User: The target is a DUF2147 domain-containing protein from Pseudomonadota, and its site mixes greasy strand residues, charges of both signs and loops with exposed backbone. How can one nanobody surface satisfy all three? These are the starting sequences, each numbered sequentially from its first residue.
Target: MIRQSIIAALFMLAPIAHAQDITGDWTGRYICNQGITALHLVIQKAAGTSAITATFNFGPPPENPEVPKGSYVMRGSYDHKARRVMLKGDRWLDRPSGYEMVGLDGHVVIEGDRIAGRVPDMFGCTDFEVRRTAPLIG
Starting nanobody, the first parent: QVQLQESGGGLVQPGGSLRLSCAASGFTFSDYHMRWYRQAPGEEREFVAFISSDGGIINYADSVKGRFTISRDNGKNTLYLQMNSLKPEDTAVYFCVAANLRDGQSWGQGTQVTVSS

A model of the two together, with the target as the first chain:
Amino acid sequence: MIRQSIIAALFMLAPIAHAQDITGDWTGRYICNQGITALHLVIQKAAGTSAITATFNFGPPPENPEVPKGSYVMRGSYDHKARRVMLKGDRWLDRPSGYEMVGLDGHVVIEGDRIAGRVPDMFGCTDFEVRRTAPLIG
Amino acid sequence: QVQLQESGGGLVQPGGSLRLSCAASGFTFSDYHMRWYRQAPGEEREFVAFISSDGGIINYADSVKGRFTISRDNGKNTLYLQMNSLKPEDTAVYFCVAANLRDGQSWGQGTQVTVSS
Repeated sequence: MIRQSIIAALFMLAPIAHAQDITGDWTGRYICNQGITALHLVIQKAAGTSAITATFNFGPPPENPEVPKGSYVMRGSYDHKARRVMLKGDRWLDRPSGYEMVGLDGHVVIEGDRIAGRVPDMFGCTDFEVRRTAPLIG
Repeated sequence: QVQLQESGGGLVQPGGSLRLSCAASGFTFSDYHMRWYRQAPGEEREFVAFISSDGGIINYADSVKGRFTISRDNGKNTLYLQMNSLKPEDTAVYFCVAANLRDGQSWGQGTQVTVSS
């Protein structure tokens, strides 16, 4: 006896929609010699499948207000299979006195909403984490 | 609540030594990266030394390399700064700072070091 013959097919496109488009705005934090620092990372494709560019915007978080603002361009790659993001500083846009560019070596988590990893440079750096910018709820 | 209390500061002659301690409480000390900063009157604060949460990564400001040694004892929840070959320009209030990405950053109240002939 078949009583349920018309169930709308569920569109299961969400797993494909999570395929590794890392372009856009990412906000979070990283830690280096100046202490905890706010990070706004804007990722763009540079030229091809694996190549990316980014803008690294840093500034003072509430718990470390004396950190200056600064900004620089990064270049690197995103390996879709490994979900690995590798970025190196390329050139300054706004350089505060005494600061050096740092790189990022991280991974996009399976949920696709975070990039987390290491800041591999020698300036007392440890780790970073950024999340996609969420809309304001009003 | 993160609580950090520095001690061991004082007055010392040039070429002398001091050992600073920072007692930590109210949090899991071993989850935190630790730093020493210093600030002289009228100056911006200055990074001095860094040690990662497990002690595996250590870094110093160029001005103190070879003279200062940072260490930590996670069993005693204490951060240390051994300061040797002290110079008048090392005169400052020294702060310990605890940080991780989860919880942010917290400062101690500071201890005065004065290097004077």

Reply: It has to match each patch with its own chemistry. On the target, I31, I36 and F128 offer hydrophobic surface, R29, E66, D127 and E129 bring charge, and the loops around N33 and G124 present backbone that wants hydrogen-bond partners. In the parent, binder L101 in CDR3 covers the strands, while R35 in CDR1 and Y37 in the framework bond to loop backbone. Everything here is computed, not measured: a structure prediction model supplies the poses, and its confidence in the interface stands in for the effect of each mutation.

User: Start with CDR2. Would the F50L/N59S mutant be predicted to bind the target less well than the parent?

Reply: No, it is predicted to bind much better, and it becomes the new parent. F50 lies against target G124; L50 touches both G124 and T126. N59 hydrogen-bonds to N33 and to the backbone of M122, whereas S59 contacts F123 and bonds to the backbone of G124. Nearby, binder H33 gains a hydrogen bond to D127. A less bulky residue at 50 may suit this loop, but the two mutations arrive together, so neither can claim the gain yet.

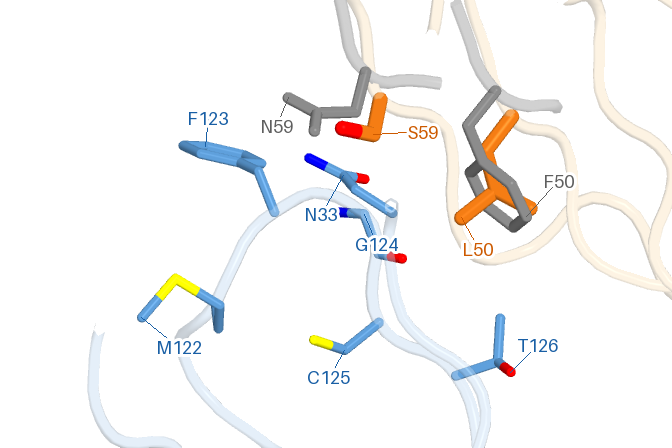
F50L/N59S, with the old side chains in gray, the new ones in orange and target residues including N33, M122, G124 and T126 in blue. The close-ups each come from a single predicted structure, whose polar contacts are dashed; a bond that most other predictions lack is treated as absent in the text.

User: Now CDR3. Is predicted binding to the target preserved, improved or reduced following L101E?

Reply: Reduced, by a large margin in the model, so the parent stays. L101 lies across R29, Y30, I31, D127, F128 and E129, and its own backbone hydrogen-bonds to R29. With E101 the model finds no placement it trusts, so no new contacts can be read. A likely reason is that glutamate puts a negative charge on a partly greasy surface that already holds D127 and E129.

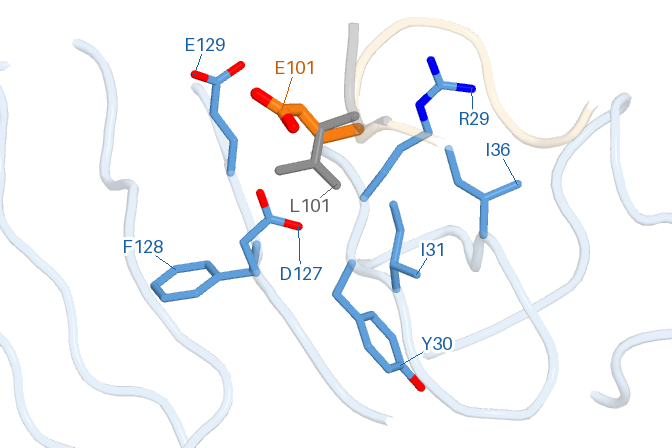
L101E, laid onto the earlier design's pose, near target residues R29, I31, D127, F128 and E129.

User: What if the residue stays hydrophobic? Does the L101F mutant lose predicted affinity for the target?

Reply: Yes, much of it is predicted to be lost, and the parent is kept. The leucine contacts are the same ones at stake, and again the mutant gets no reliable pose. Hydrophobic character alone is evidently not enough for the model; the larger, flat phenylalanine ring may simply not fit where leucine does.

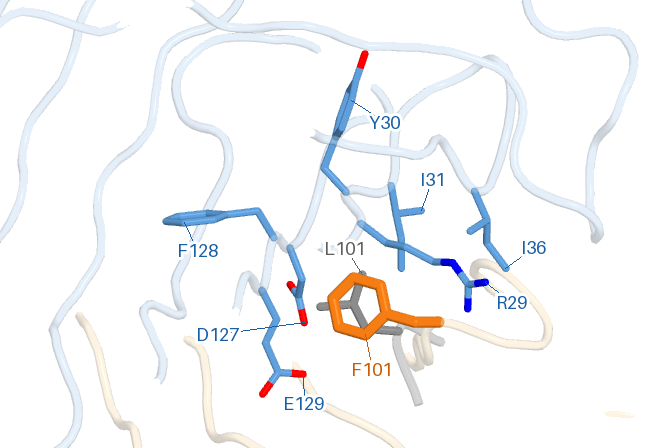
L101F beside target residues R29, Y30, I31, D127, F128 and E129.

User: Would the D31S/A99L mutant, which changes CDR1 and CDR3, be expected to bind less well than the parent?

Reply: Yes, less well by prediction, so the parent is unchanged. Residue 31 has no lasting target contact as aspartate or serine. A99 only grazes I31, while L99 rests on I31 and G35 of the target. R35 also gains bonds to the backbone of C32 and N33, but binder F47 lets go of N33. The added contacts don't explain the drop; perhaps the larger leucine disturbs the surrounding fit. The two mutations are not separated.

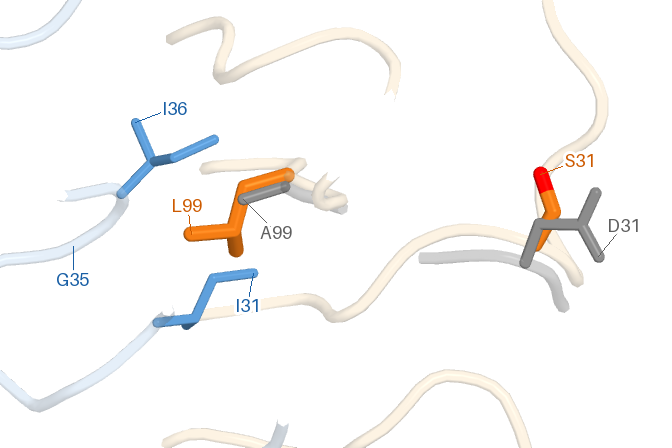
A99L and D31S, with target residues I31, G35 and I36.

User: Is modelled binding preserved, improved or reduced following I58F/L101V?

Reply: Reduced, according to the model, and the parent carries on. Residue 58, in CDR2, has no steady target contact before or after. V101 reaches the same six target residues as L101, but the backbone hydrogen bond to R29 is gone. Binder R102 now pairs with E129, yet also sits near the like-charged R114. Valine's smaller side chain may fill the site less well, though I58F could share the blame.

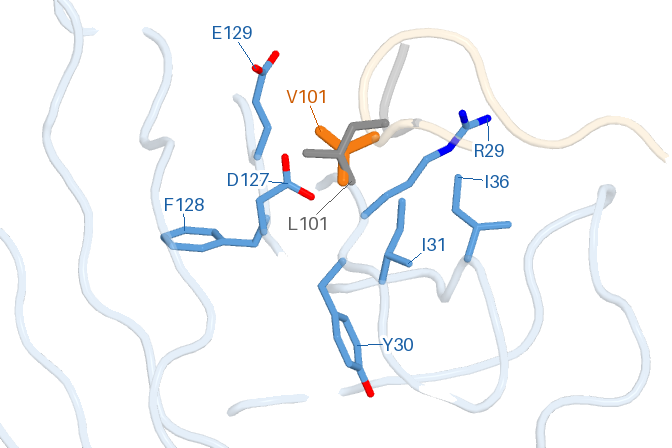
L101V against target residues R29, Y30, I31, D127, F128 and E129.

User: G104 has no side chain to lose. Does the G104S mutant lose predicted affinity?

Reply: Yes, a large loss is predicted, and the parent remains. G104, in CDR3, comes lightly near R29, I36 and E63; S104 stays near E63 alone. Elsewhere, H33 loses a hydrogen bond to T126. Even a small side chain may be too much in this tight spot, although such slight contacts explain little of so big a drop.

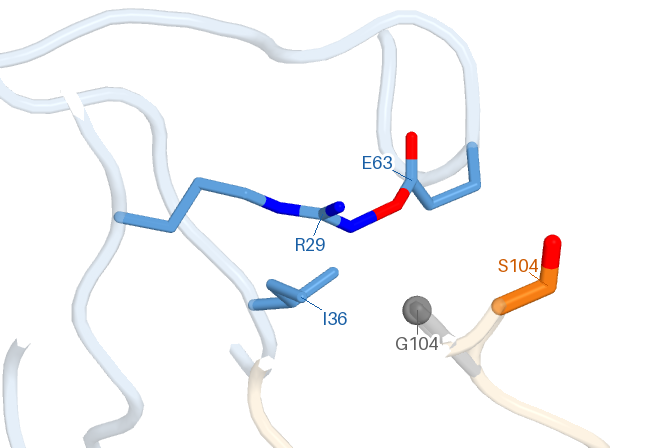
G104S near target residues R29, I36 and E63.

User: Would the R35H mutant be predicted to bind less well than the parent?

Reply: Yes, far less well in the model, so R35 is retained. In this parent, R35 lies against target G35. H35 instead touches T126 and hydrogen-bonds to D127, but within a different overall pose. Histidine is shorter than arginine and may not support the original arrangement; a single new hydrogen bond doesn't make up for that in the prediction.

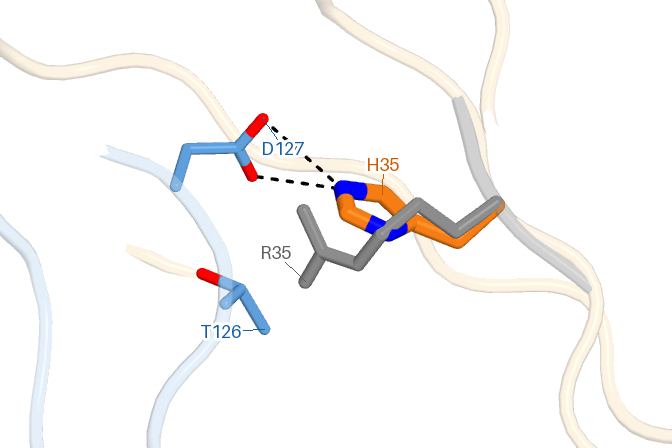
R35H, with the old binder laid onto the new pose, near target residues T126 and D127.

User: Is predicted binding preserved, improved or reduced following S59N, which restores the starting residue?

Reply: Preserved, as far as the model can tell; the parent still stands. S59 touches F123 and bonds to the backbone of G124, while N59 bonds to the backbone of M122 and rests on G124. Both are small and polar, so they may be interchangeable here. This mutant is also the starting nanobody with F50L alone, which suggests that F50L supplies most of the first predicted gain.

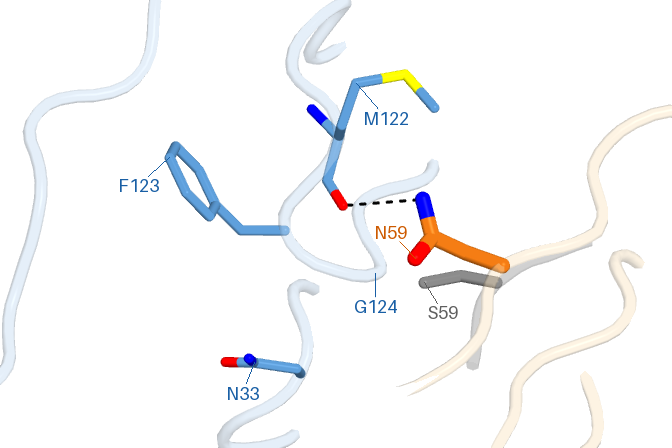
S59N with target residues N33, M122, F123 and G124.

User: Does the D54H mutant lose predicted affinity for the target?

Reply: Yes, some affinity is predicted to be lost, and the parent is not replaced. D54, in CDR2, lies at the edge of contact with R118, and H54 has no steady contact at all. H33 loses its bond to T126 and I57 moves off T126, though R35 gains one to the backbone of C32. Losing a negative charge near the positive R118 is a plausible cause.

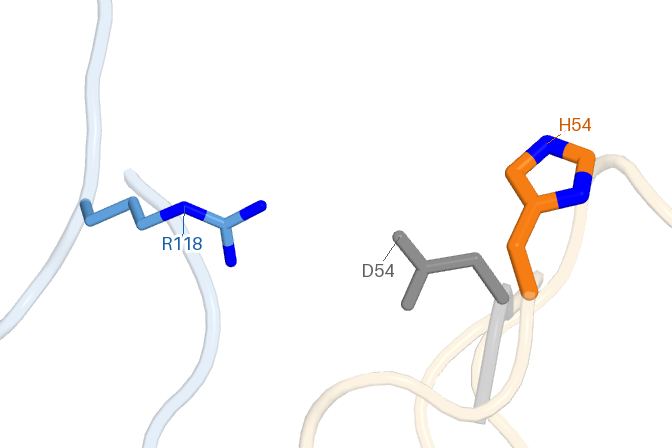
D54H near target residue R118.

User: Would the D54Y/I57V mutant be expected to bind less well than the parent?

Reply: Yes, much less well by prediction, so neither mutation is carried forward. Y54, like H54, has no steady contact and no negative charge to offer R118. I57 rests on T126, but V57 just brushes C125. F47 picks up F123 and G124, without rescuing the prediction. Valine's shorter reach may matter too, but the pair can't be untangled.

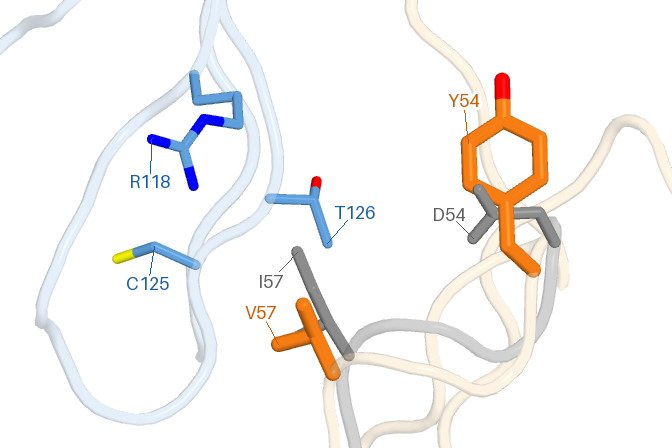
I57V and D54Y near target residues R118, C125 and T126.

User: Then go larger. Is predicted binding preserved, improved or reduced following I57W/G104H?

Reply: Reduced, and heavily, in the model; the parent holds. I57 sits on T126, and G104 skirts R29, I36 and E63. The mutant yields no dependable pose, so its contacts stay unknown. Both mutations add a large ring, and crowding is the simplest guess, with no way to say which matters more.

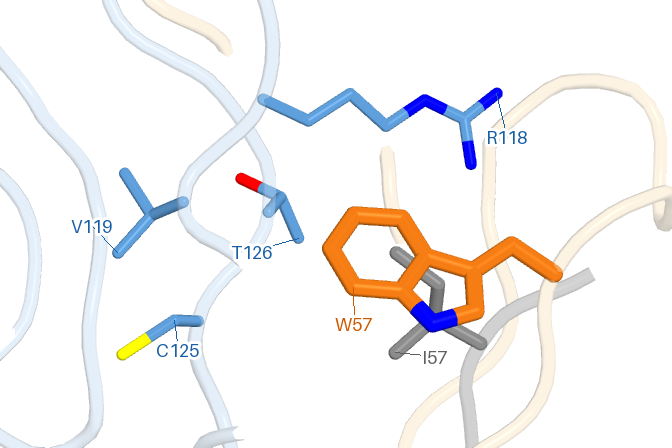
I57W near target residues R118, V119, C125 and T126.

User: Back to position 50. Does the L50A mutant lose predicted affinity?

Reply: No, it is predicted to gain affinity, and it becomes the new parent. L50 touches G124 and T126, while A50 has no steady target contact. In exchange, R35 hydrogen-bonds to the backbone of C32 and G124, and I57 shifts from T126 to R118. The smaller alanine may leave room for R35 to reach the loops.

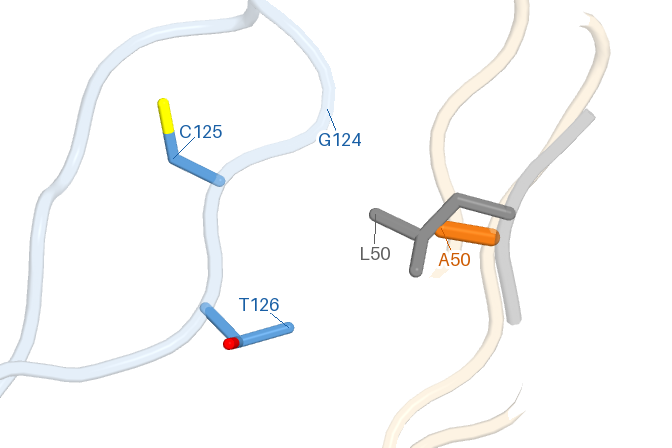
L50A near target residues G124, C125 and T126.

User: Would the A99Y mutant be predicted to bind less well than this new parent?

Reply: Yes, far less well in the model, so A99 stays. Alanine makes only slight contact with I31, and tyrosine leaves the model without a pose to rely on. A bulky aromatic ring probably has no room here, which fits the weaker prediction for the mutant carrying A99L.

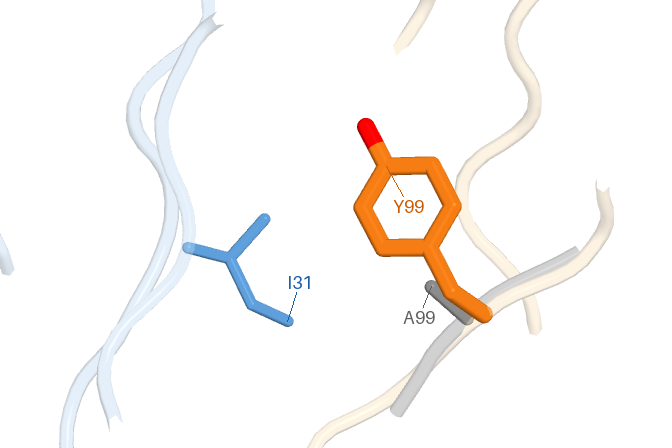
A99Y near target residue I31.

User: Is predicted binding preserved, improved or reduced following H33Y?

Reply: Reduced, with a large predicted drop, and the parent is kept. H33, in CDR1, touches T126 and D127 and hydrogen-bonds to D127. Y33 comes with no trustworthy pose. Tyrosine is also polar and aromatic, so its greater size is the likelier problem.

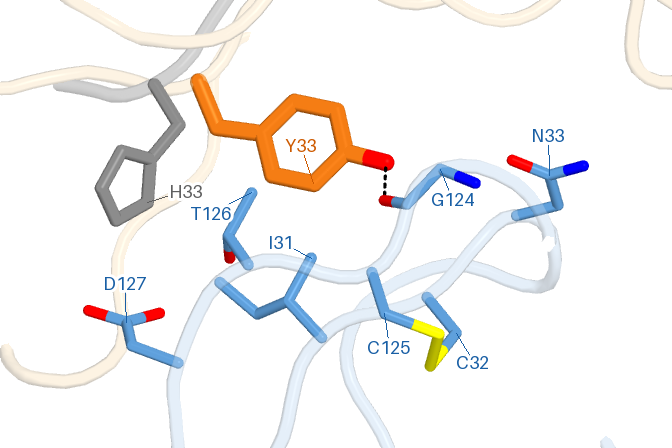
H33Y among target residues including N33, G124, T126 and D127.

User: Does the S59N/L101I mutant lose predicted affinity?

Reply: Yes, the model predicts a loss, and the parent stays. S59 lightly meets M122, G124 and C125; N59 settles on G124. I101 keeps all six of leucine's target neighbors but not the backbone hydrogen bond to R29. Since S59N alone is neutral in the earlier parent, L101I is the likelier culprit: isoleucine, branched differently, may fit less well.

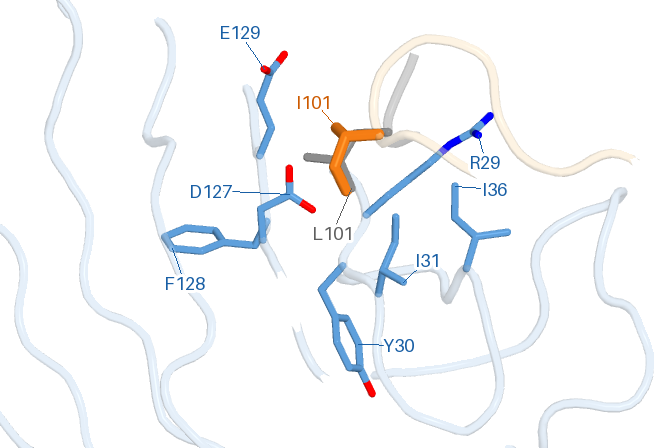
L101I against target residues R29, Y30, I31, D127, F128 and E129.

User: Which design does the model rank best overall?

Reply: The parent that includes L50A. It differs from the starting nanobody by F50A/N59S and is predicted to bind far better.
Final nanobody: QVQLQESGGGLVQPGGSLRLSCAASGFTFSDYHMRWYRQAPGEEREFVAAISSDGGIISYADSVKGRFTISRDNGKNTLYLQMNSLKPEDTAVYFCVAANLRDGQSWGQGTQVTVSS

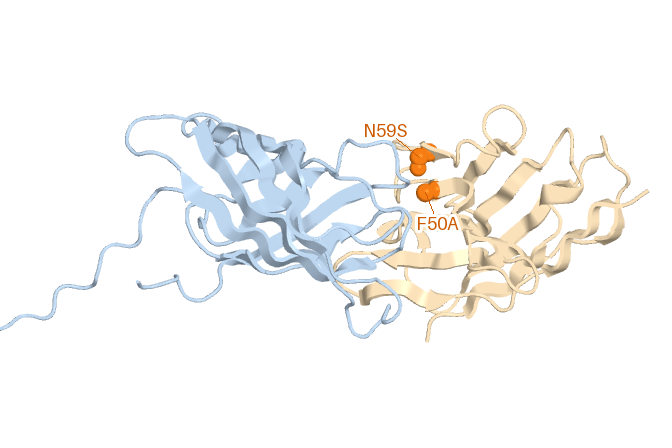
The whole final complex, with the target in pale blue, the binder in pale orange and the side chains that differ from the start as orange spheres.

User: So what does this target want from a binder?

Reply: The predictions favor leucine at 101, over the strands around I31 and F128: glutamate and phenylalanine fare much worse, and the mutants with valine or isoleucine also fall short. They favor H33 facing T126 and D127, and R35 bonding to the loop backbone of C32 and G124. Position 50 should be small, with alanine ahead of leucine and leucine apparently ahead of phenylalanine. Position 59 tolerates serine or asparagine. Keep G104 bare and A99 small, and avoid large aromatics at either. An acidic residue at 54, near R118, looks useful, and isoleucine at 57 looks safest, though both of its replacements were tested alongside other mutations. Above all, more contacts don't guarantee a better prediction: L50A gives up its own and still comes out ahead.